Sequence changes in a nanobody against the ferric uptake regulation protein

The target is the ferric uptake regulation protein from Gammaproteobacteria.

Target sequence, possibly one domain of the protein: MAPQSIDNIAYQPDHDHSHCIKTALLQAQQLCKANGQRLTSIRELVLKLIWQSHKPLGAYDLLPAIAEAGFNSAPPTVYRALDFLQEQGLVHRLASLNAFIGCSHPDHFHHGYFLICQSCGTTVELESPALQSSIQSVAADAGFSVEQENIEILGRCPNCQEAK

Starting nanobody, numbered sequentially along the chain: QVQLVETGGGLVQAGGSLRLSCATSGFDLSKVDPGWYRQAPGKERELVASIYINGKTDYADSVKGRFTISRDNAKNTISLEMNSLKPDDTAVYYCNIESDTFPEPDNWGQGTQVTVSS

Here is the predicted structure of the unmutated complex.
Amino acid sequence: MAPQSIDNIAYQPDHDHSHCIKTALLQAQQLCKANGQRLTSIRELVLKLIWQSHKPLGAYDLLPAIAEAGFNSAPPTVYRALDFLQEQGLVHRLASLNAFIGCSHPDHFHHGYFLICQSCGTTVELESPALQSSIQSVAADAGFSVEQENIEILGRCPNCQEAK
Amino acid sequence: QVQLVETGGGLVQAGGSLRLSCATSGFDLSKVDPGWYRQAPGKERELVASIYINGKTDYADSVKGRFTISRDNAKNTISLEMNSLKPDDTAVYYCNIESDTFPEPDNWGQGTQVTVSS
């Protein structure tokens, strides 16, 4: 049975991300306003840059494009914008890569399950009620109360499997 | 050095008007997204109005239709026109640029007191 919760566009190299970017920016604007916060121009740019690729981006990857846009491109400035976006649920930090990806569902609580290609860095976020239920059941059988889940699954994407 | 200095506050009767001004220096005003904030005694500081690089404005629901934010990039000033003032508008008003725009930490100024009498 083929996976039904994975966005096939994420595994298509060189596709146009313009629709994904527009959707992400509209959701971000609405969420920030609802929370009494501002999606400032630099915050919007950082989010846009993150969505321009399905690969995770670290803070230092963002510096040249931010400087090109005319903003102060110092690492602390970039980290503060990333911290804001993470606090708003607009990006996820991937601990194994010290990098960030856009959140597909910023207005919903969900567990962070990610498939990360070790060859090209392509990363997709999973929505899997079955996996979530299995983890809760195993934890409950052990008497463990789950407070937070972050799962990074490392492997090779279809494109990189073809290259070998 | 980034500097923001607020003026124009004062005592006004309900229904009255005030115009606040924020003199800026140490940065290019055309490259930032300024905001006006206020803090009433015993309350958290809240965002009141924003103006963005692209000219878009946004307002808190409690002031929408009564307050107007504007800026003059050539004069390095940000303004807040406040009409139909209510006692609930009583607060210290601050202009600010989000800290993630500069390498330095937040540098909130003294603000300007607005007091609306009933």

The binding outcomes below are labels computed from the interfaces of predicted structures; neither the structures nor the outcomes are measured.

The first variant carries Tyr52Trp in CDR2, and its computed binding is about level with that of the starting design, which remains the running best. Tyr52 only grazes Arg38, Leu39 and Thr40 in a target loop. Trp52 lies against Thr40, and its side chain hydrogen-bonds to the backbone of Leu39. Both residues are large aromatics with some polar character, which may be why the exchange is neutral; the added contacts bring no predicted gain.

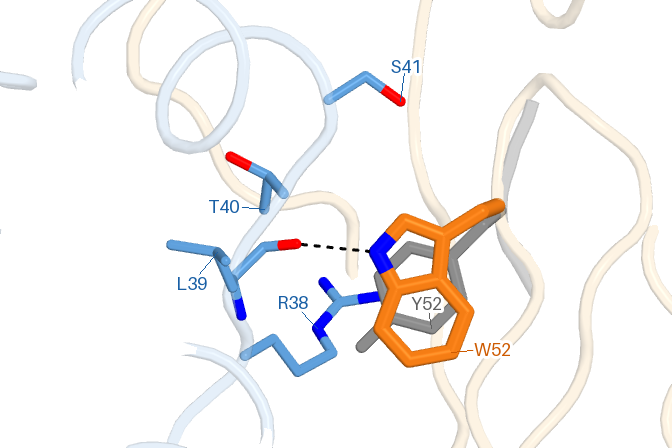
Close-up of Tyr52Trp, with the old side chain in gray, the new one in orange and target residues Arg38, Leu39, Thr40 and Ser41 in blue. Each close-up shows one of several predicted models, with close polar atoms joined by dashes; the description keeps to bonds found in a majority of the models.

Tyr52Asp and Asp100Glu, in CDR2 and CDR3, are made together in the next variant. Predicted affinity is essentially unchanged, and the starting design stays in place. Asp52 has only a slight contact with the target's Ser41. Asp100 forms a salt bridge with Arg43 and lies against Arg43, Arg80 and Ala81; Glu100 keeps all of this, reaches Ile42 and adds backbone hydrogen bonds to Thr77 and Arg80. Elsewhere, the binder's Glu98 loses its salt bridge to Arg38. The retained negative charge at position 100 probably helps to hold the balance, though the pair cannot be separated.

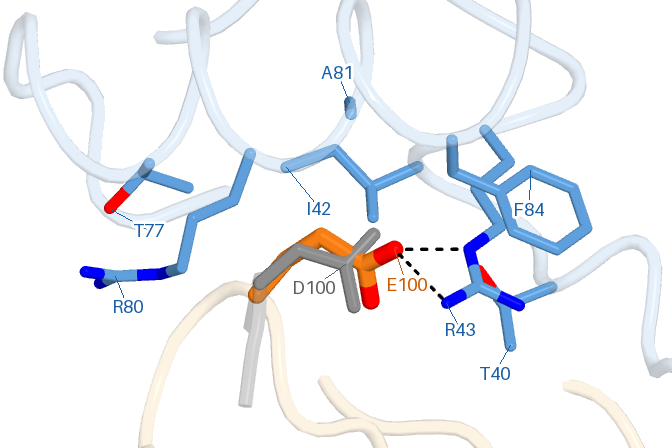
Close-up of Asp100Glu, with target residues Thr40, Ile42, Arg43, Thr77, Arg80, Ala81 and Phe84.

Another paired variant joins Asp58Glu in CDR2 to Asp100Ile in CDR3. It comes out behind the running best in the prediction, and the starting design is kept. There, Asp58 pairs with the target's Lys33 and Asp100 with Arg43, both through opposite charges. The model does not settle on a reliable placement for the variant, so its new contacts cannot be read. Ile100 cannot form a salt bridge, a likely handicap beside Arg43, but the share of each change is unknown.

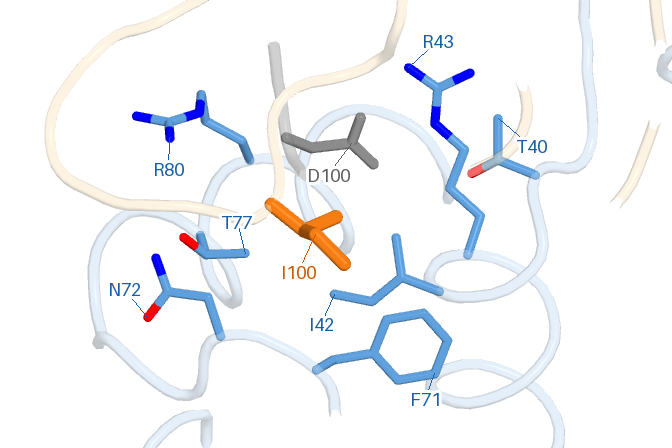
Close-up of Asp100Ile laid onto the earlier design's pose, with target residues Thr40, Ile42, Arg43, Phe71, Asn72, Thr77 and Arg80.

Gly35Glu in CDR1 and Ser50Trp in CDR2 are tried together on the starting design. The predicted loss is large, and neither change is carried forward. Gly35 and Ser50 are small residues that lightly touch the target's Arg38. With Glu35 and Trp50 the predicted complex is too uncertain to interpret. Crowding is a plausible reason, since both replacements add considerable bulk near the same arginine.

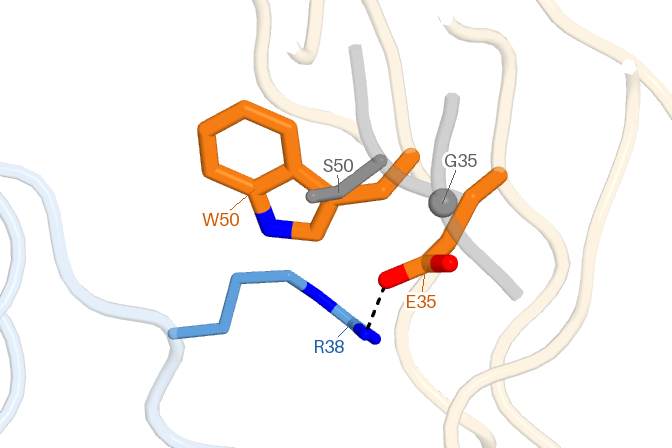
Close-up of Gly35Glu and Ser50Trp, with target residue Arg38.

Asn96Phe, a single change in CDR3, comes out ahead in the prediction by a plain margin. It is carried forward, making the new running best. Yet Phe96 touches the target's Arg38 no more than lightly, as Asn96 does, while the binder's Glu98 loses its packing against Arg38 and its salt bridge to Arg43. The listed contacts therefore do not explain the gain.

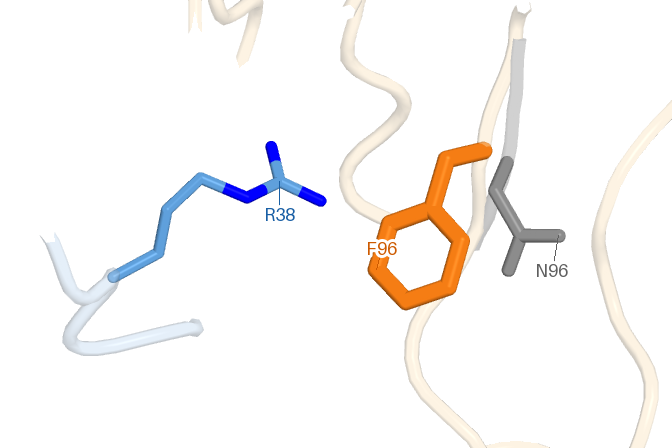
Close-up of Asn96Phe, with target residue Arg38.

With Phe96 in place, Gly35Ile in CDR1 and Thr101Met in CDR3 are introduced together. This variant is computed to be less favorable than the running best, which does not change. Ile35 rests against the target's Arg38, where Gly35 has only a slight contact, and Met101 reaches Ile42 and Phe71 instead of brushing Asn72 and Thr77. Asp100 loses its packing on Ala81. More contact thus accompanies weaker predicted binding; added bulk at position 35 may be unwelcome, but the pair leaves this open.

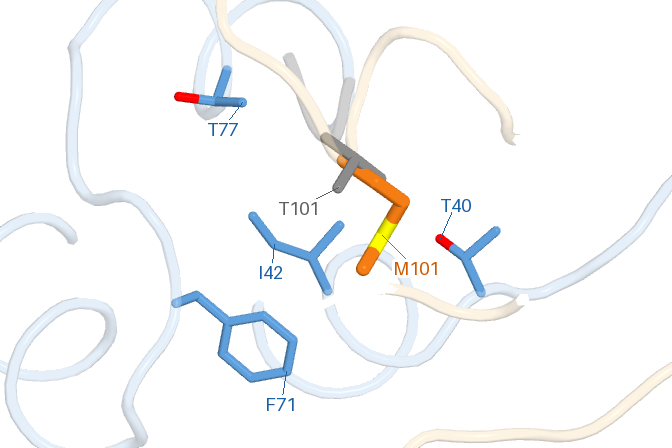
Close-up of Thr101Met, with target residues Thr40, Ile42, Phe71 and Thr77.

Asp33Thr in CDR1 is next combined with Asp100Glu in CDR3. Computed binding goes down sharply, and the Phe96 design remains the running best. In that design the side chain of Asp33 hydrogen-bonds to Ser41 of the target, including its backbone, while the backbone of Asp33 bonds to Arg38. No dependable arrangement is predicted for the variant. Thr33 lacks the negative charge of Asp33, which may weaken this anchor. Asp100Glu is part of a neutral pair earlier, but on a different background, so it cannot be cleared here.

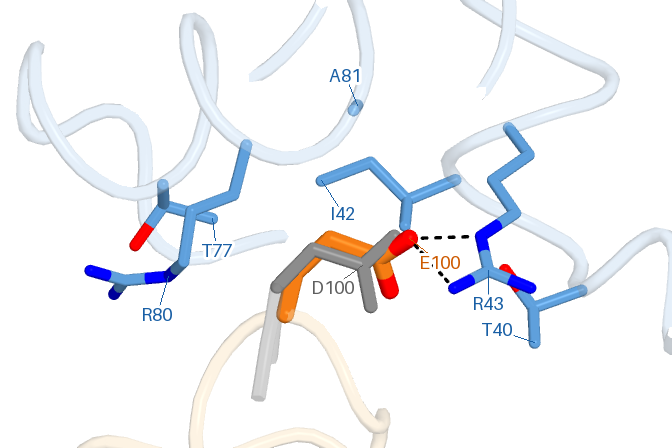
Close-up of Asp100Glu, with target residues Thr40, Ile42, Arg43, Thr77, Arg80 and Ala81.

Asp33Ser, again in CDR1, is paired with Tyr52Val in CDR2. The predicted loss is again large, and the running best stands. Ser33 is uncharged and shorter than Asp33, and Val52 gives up the aromatic ring that lightly touches Arg38, Leu39 and Thr40. The modelled binding position is not trustworthy enough to show which contacts survive. Loss of the acid at position 33 is a reasonable suspect, without being isolated.

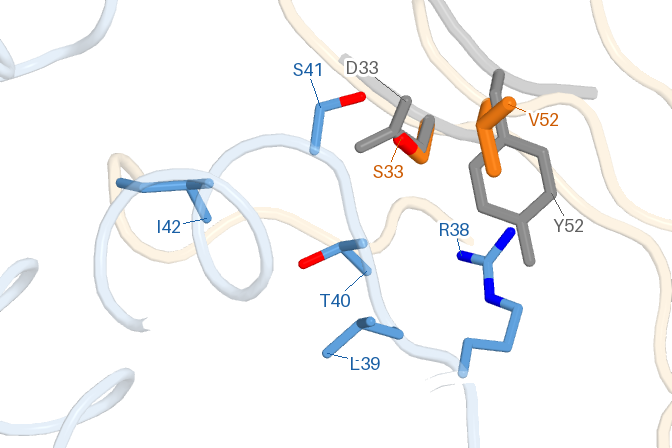
Close-up of Asp33Ser and Tyr52Val laid onto the earlier design's pose, with target residues Arg38, Leu39, Thr40, Ser41 and Ile42.

Gly35Tyr is made alone in CDR1. It is computed to be far less favorable than the running best and is dropped. Gly35 makes only a slight contact with the target's Arg38, and the prediction gives no clear position for the variant. Because this is the only change, the loss belongs to it; the large side chain probably does not fit where glycine does.

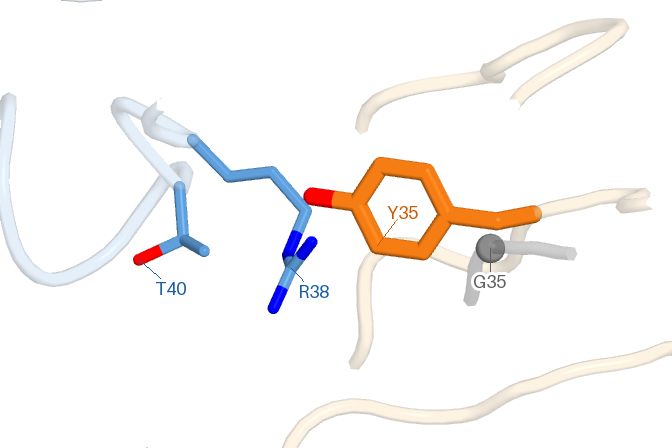
Close-up of Gly35Tyr, with target residues Arg38 and Thr40.

Tyr52Trp returns, now on the Phe96 background and together with Asp100Arg in CDR3. Predicted affinity is much lower, and the running best is retained. Asp100 in that design forms a salt bridge with the target's Arg43 and also lies against Arg80. Arg100 would bring positive charge towards these arginines, so repulsion is a likely contributor. The interface cannot be resolved with confidence, and Tyr52Trp, though neutral alone in the starting design, is not tested separately here.

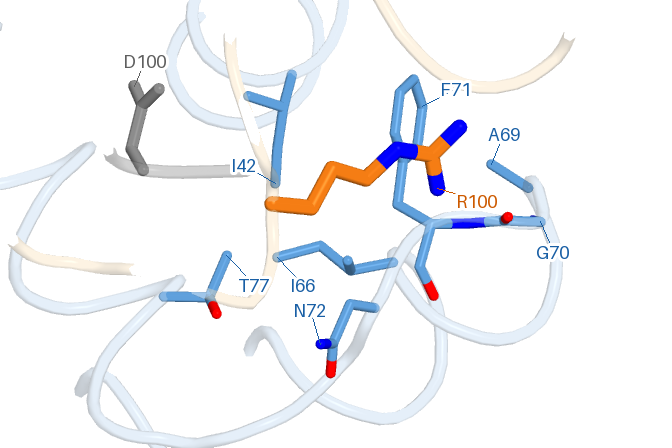
Close-up of Asp100Arg laid onto the earlier design's pose, with target residues Ile42, Ile66, Ala69, Gly70, Phe71, Asn72 and Thr77.

Phe96Trp in CDR3 exchanges one aromatic residue for a larger one. The variant falls far behind in the prediction, leaving Phe96 in the running best. Trp96 packs against the target's Arg38, which Phe96 only grazes at this stage, and Asp100 loses its contact with Ala81. That small loss hardly accounts for so large a drop, so the contacts leave the result unexplained.

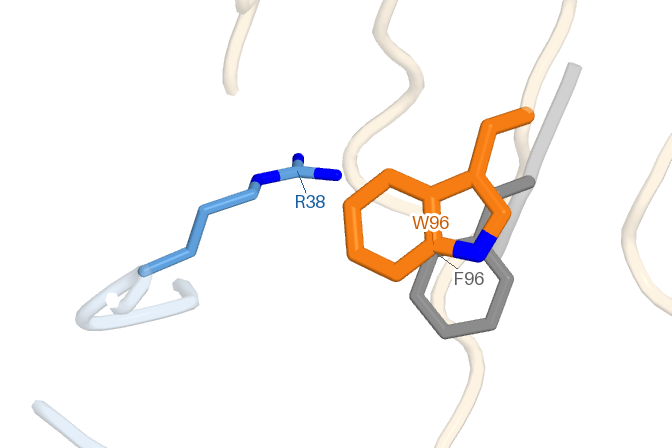
Close-up of Phe96Trp, with target residue Arg38.

Ser50Leu in CDR2 and Asp100Ser in CDR3 form the next pair. Computed binding again goes down by a large amount, and both are set aside. In the running best Ser50 hydrogen-bonds to the target's Arg38, and Asp100 forms its salt bridge with Arg43. Leu50 cannot offer a side-chain hydrogen bond and Ser100 carries no charge, so both polar links are probably weakened. The model finds no reliable pose to confirm this.

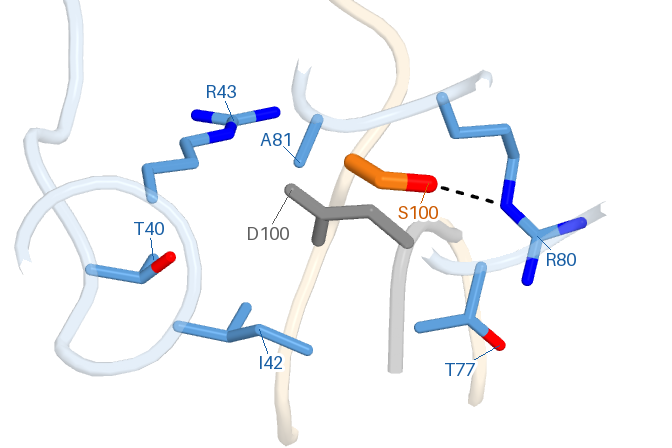
Close-up of Asp100Ser, with target residues Thr40, Ile42, Arg43, Thr77, Arg80 and Ala81.

Lys56Arg in CDR2 and Asp100Leu in CDR3 are then made together. The variant shows a large predicted gain and becomes the new running best, carrying both changes alongside Phe96. Lys56 has no lasting contact with the target; Arg56 lies along Gln29, and its side chain hydrogen-bonds to the backbone of Leu39. Leu100 gives up the salt bridge to Arg43, but its backbone bonds to Asn72. Tyr52 now packs against Leu39 and Thr40, and Phe96 against Arg38. These new contacts may outweigh the lost charge pair, but the gain cannot be divided between the two changes.

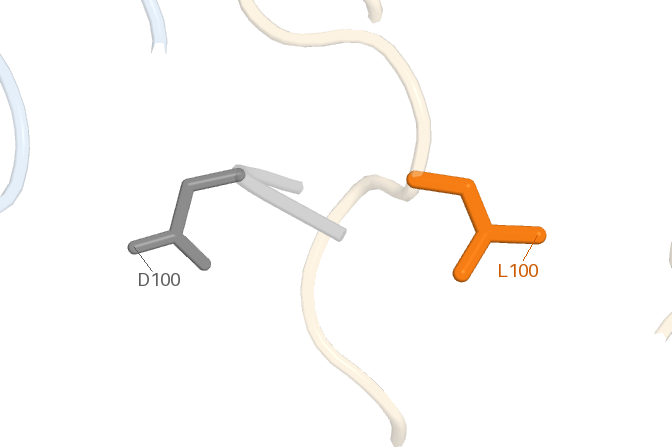
Close-up of Asp100Leu with the old binder laid onto the new pose, where no target residue is close enough to be drawn.

Phe102Trp, alone in CDR3, leaves predicted affinity about where it was, and the running best keeps Phe102. Both side chains pack against Pro76 and Arg80 on a target helix. Their shared aromatic, largely nonpolar character probably explains why either is accepted.

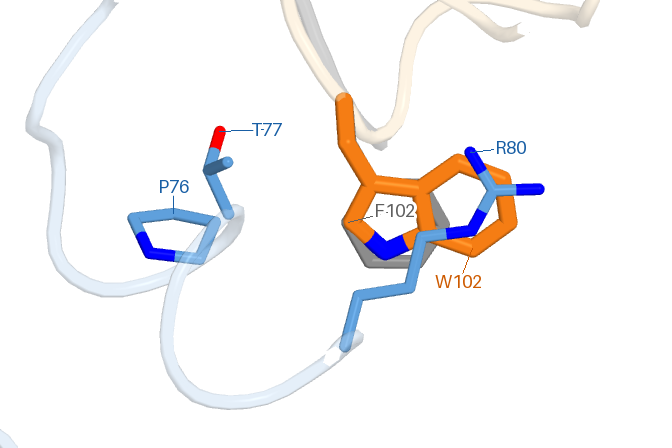
Close-up of Phe102Trp, with target residues Pro76, Thr77 and Arg80.

In the next variant Asn54His in CDR2 accompanies Asp106Tyr in CDR3. It comes out behind in the prediction, and neither change is kept. Asn54 touches the target's Glu44 only slightly, and His54 has no lasting contact. Asp106 forms a salt bridge with Arg80, whereas Tyr106 merely brushes Arg38. Glu98 exchanges its salt bridge to Arg43 for one to Arg38, and Leu100 loses its backbone bond to Asn72. The missing acid opposite Arg80 is a likely part of the loss, though not a proven one.

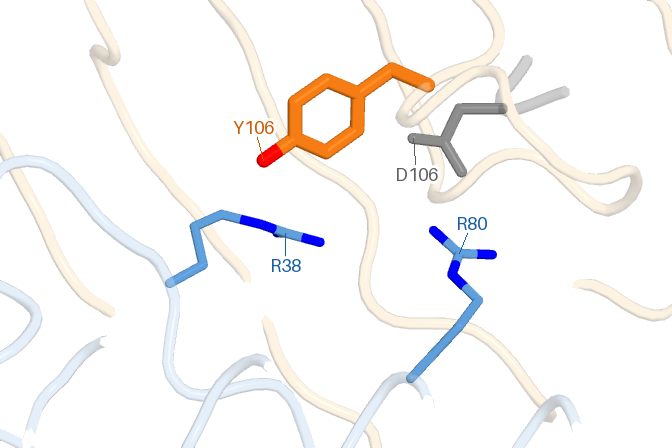
Close-up of Asp106Tyr, with target residues Arg38 and Arg80.

Pro103Leu is a single CDR3 change between two nonpolar residues. It is computed to be unfavorable by a plain margin, so Pro103 remains. Leu103 still packs against the target's Pro76. Salt bridges from Asp58 to Lys33 and from Glu98 to Arg38 appear, while Tyr52 leaves Leu39, Arg56 loses its bond to the Leu39 backbone and Phe96 leaves Arg38. The loss may reflect this wider rearrangement more than any missing contact at position 103 itself.

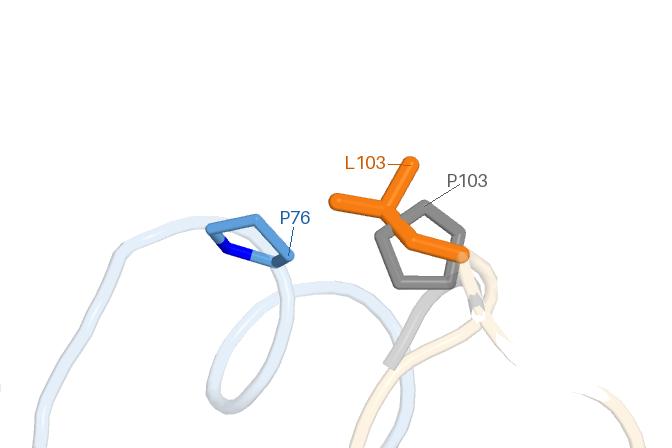
Close-up of Pro103Leu, with target residue Pro76.

Phe96Asn and Phe102Leu, both in CDR3, are made together on the running best. Predicted affinity is far lower, and the design is left unaltered. Asn96 has no lasting contact, where Phe96 packs against the target's Arg38. Leu102 forms a backbone hydrogen bond to Arg80 but no longer packs against Pro76 and Arg80. Ser50 also loses its bond to Arg38, and Arg56 its packing on Gln29. Removing two aromatic rings is a plausible cause, though their separate effects are unknown.

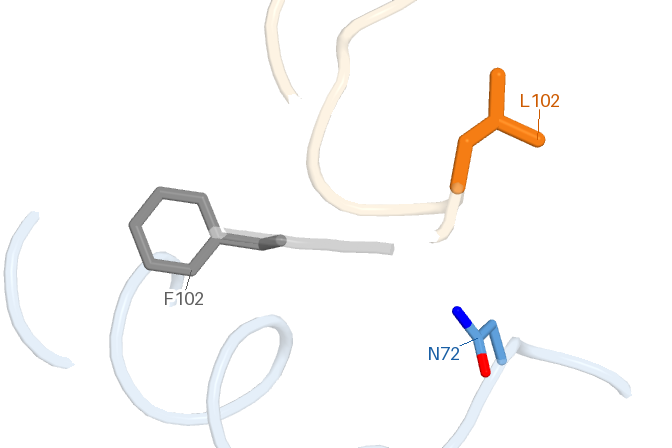
Close-up of Phe102Leu with the old binder laid onto the new pose, with target residue Asn72.

The best design overall is therefore the starting nanobody with Asn96Phe, Lys56Arg and Asp100Leu, and its predicted affinity is far higher than at the start.

Final sequence: QVQLVETGGGLVQAGGSLRLSCATSGFDLSKVDPGWYRQAPGKERELVASIYINGRTDYADSVKGRFTISRDNAKNTISLEMNSLKPDDTAVYYCFIESLTFPEPDNWGQGTQVTVSS

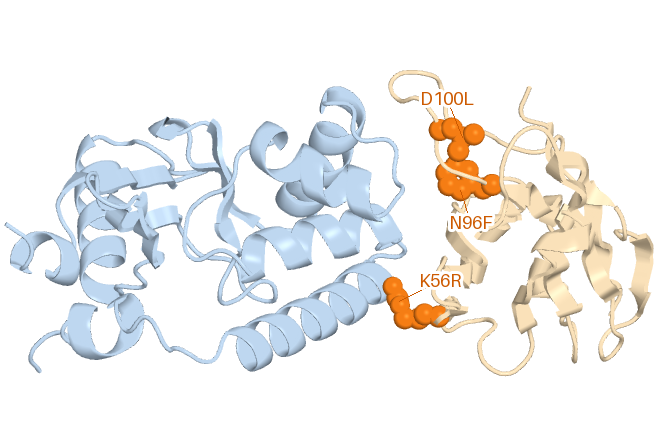
The whole final complex, with the target in pale blue, the binder in pale orange and the side chains that differ from the start as orange spheres.

The predictions favor a binder that meets the target's loop from Arg38 to Thr40, the helix start at Ser41 to Arg43, and the helix surface at Pro76 and Arg80. Position 33 of the binder is best left as Asp, which bonds to Ser41; both uncharged replacements accompany large losses, though always with a second change. Position 35 favors Gly: Tyr alone is strongly unfavorable, and Glu and Ile appear only in losing pairs. Position 50 seems to want a small, polar residue such as Ser near Arg38, again judged from pairs.

Position 96 favors Phe over both Asn and the larger Trp, although contacts do not fully show why. At position 56, Arg gains contacts with Gln29 and Leu39, but its benefit is tied to Leu100. Position 100 has no simple rule: Leu succeeds alongside Arg56, while Ile, Ser and Arg occur in losing pairs and Glu gives mixed results. Position 52 accepts Trp in the starting design, and Tyr makes useful-looking contacts in the final one.

Position 102 suits a large aromatic, Phe or Trp, against Pro76 and Arg80, and position 103 favors Pro over Leu. Acids at 98 and 106 provide salt bridges to Arg43 and Arg80; Glu98 is never changed, and the case for Asp106 rests on one pair. What the predictions advise against is bulk at position 35, loss of the acid at 33 and, more tentatively, positive charge at 100 near the target's arginines. Extra contact alone is a poor guide, as Trp96 shows.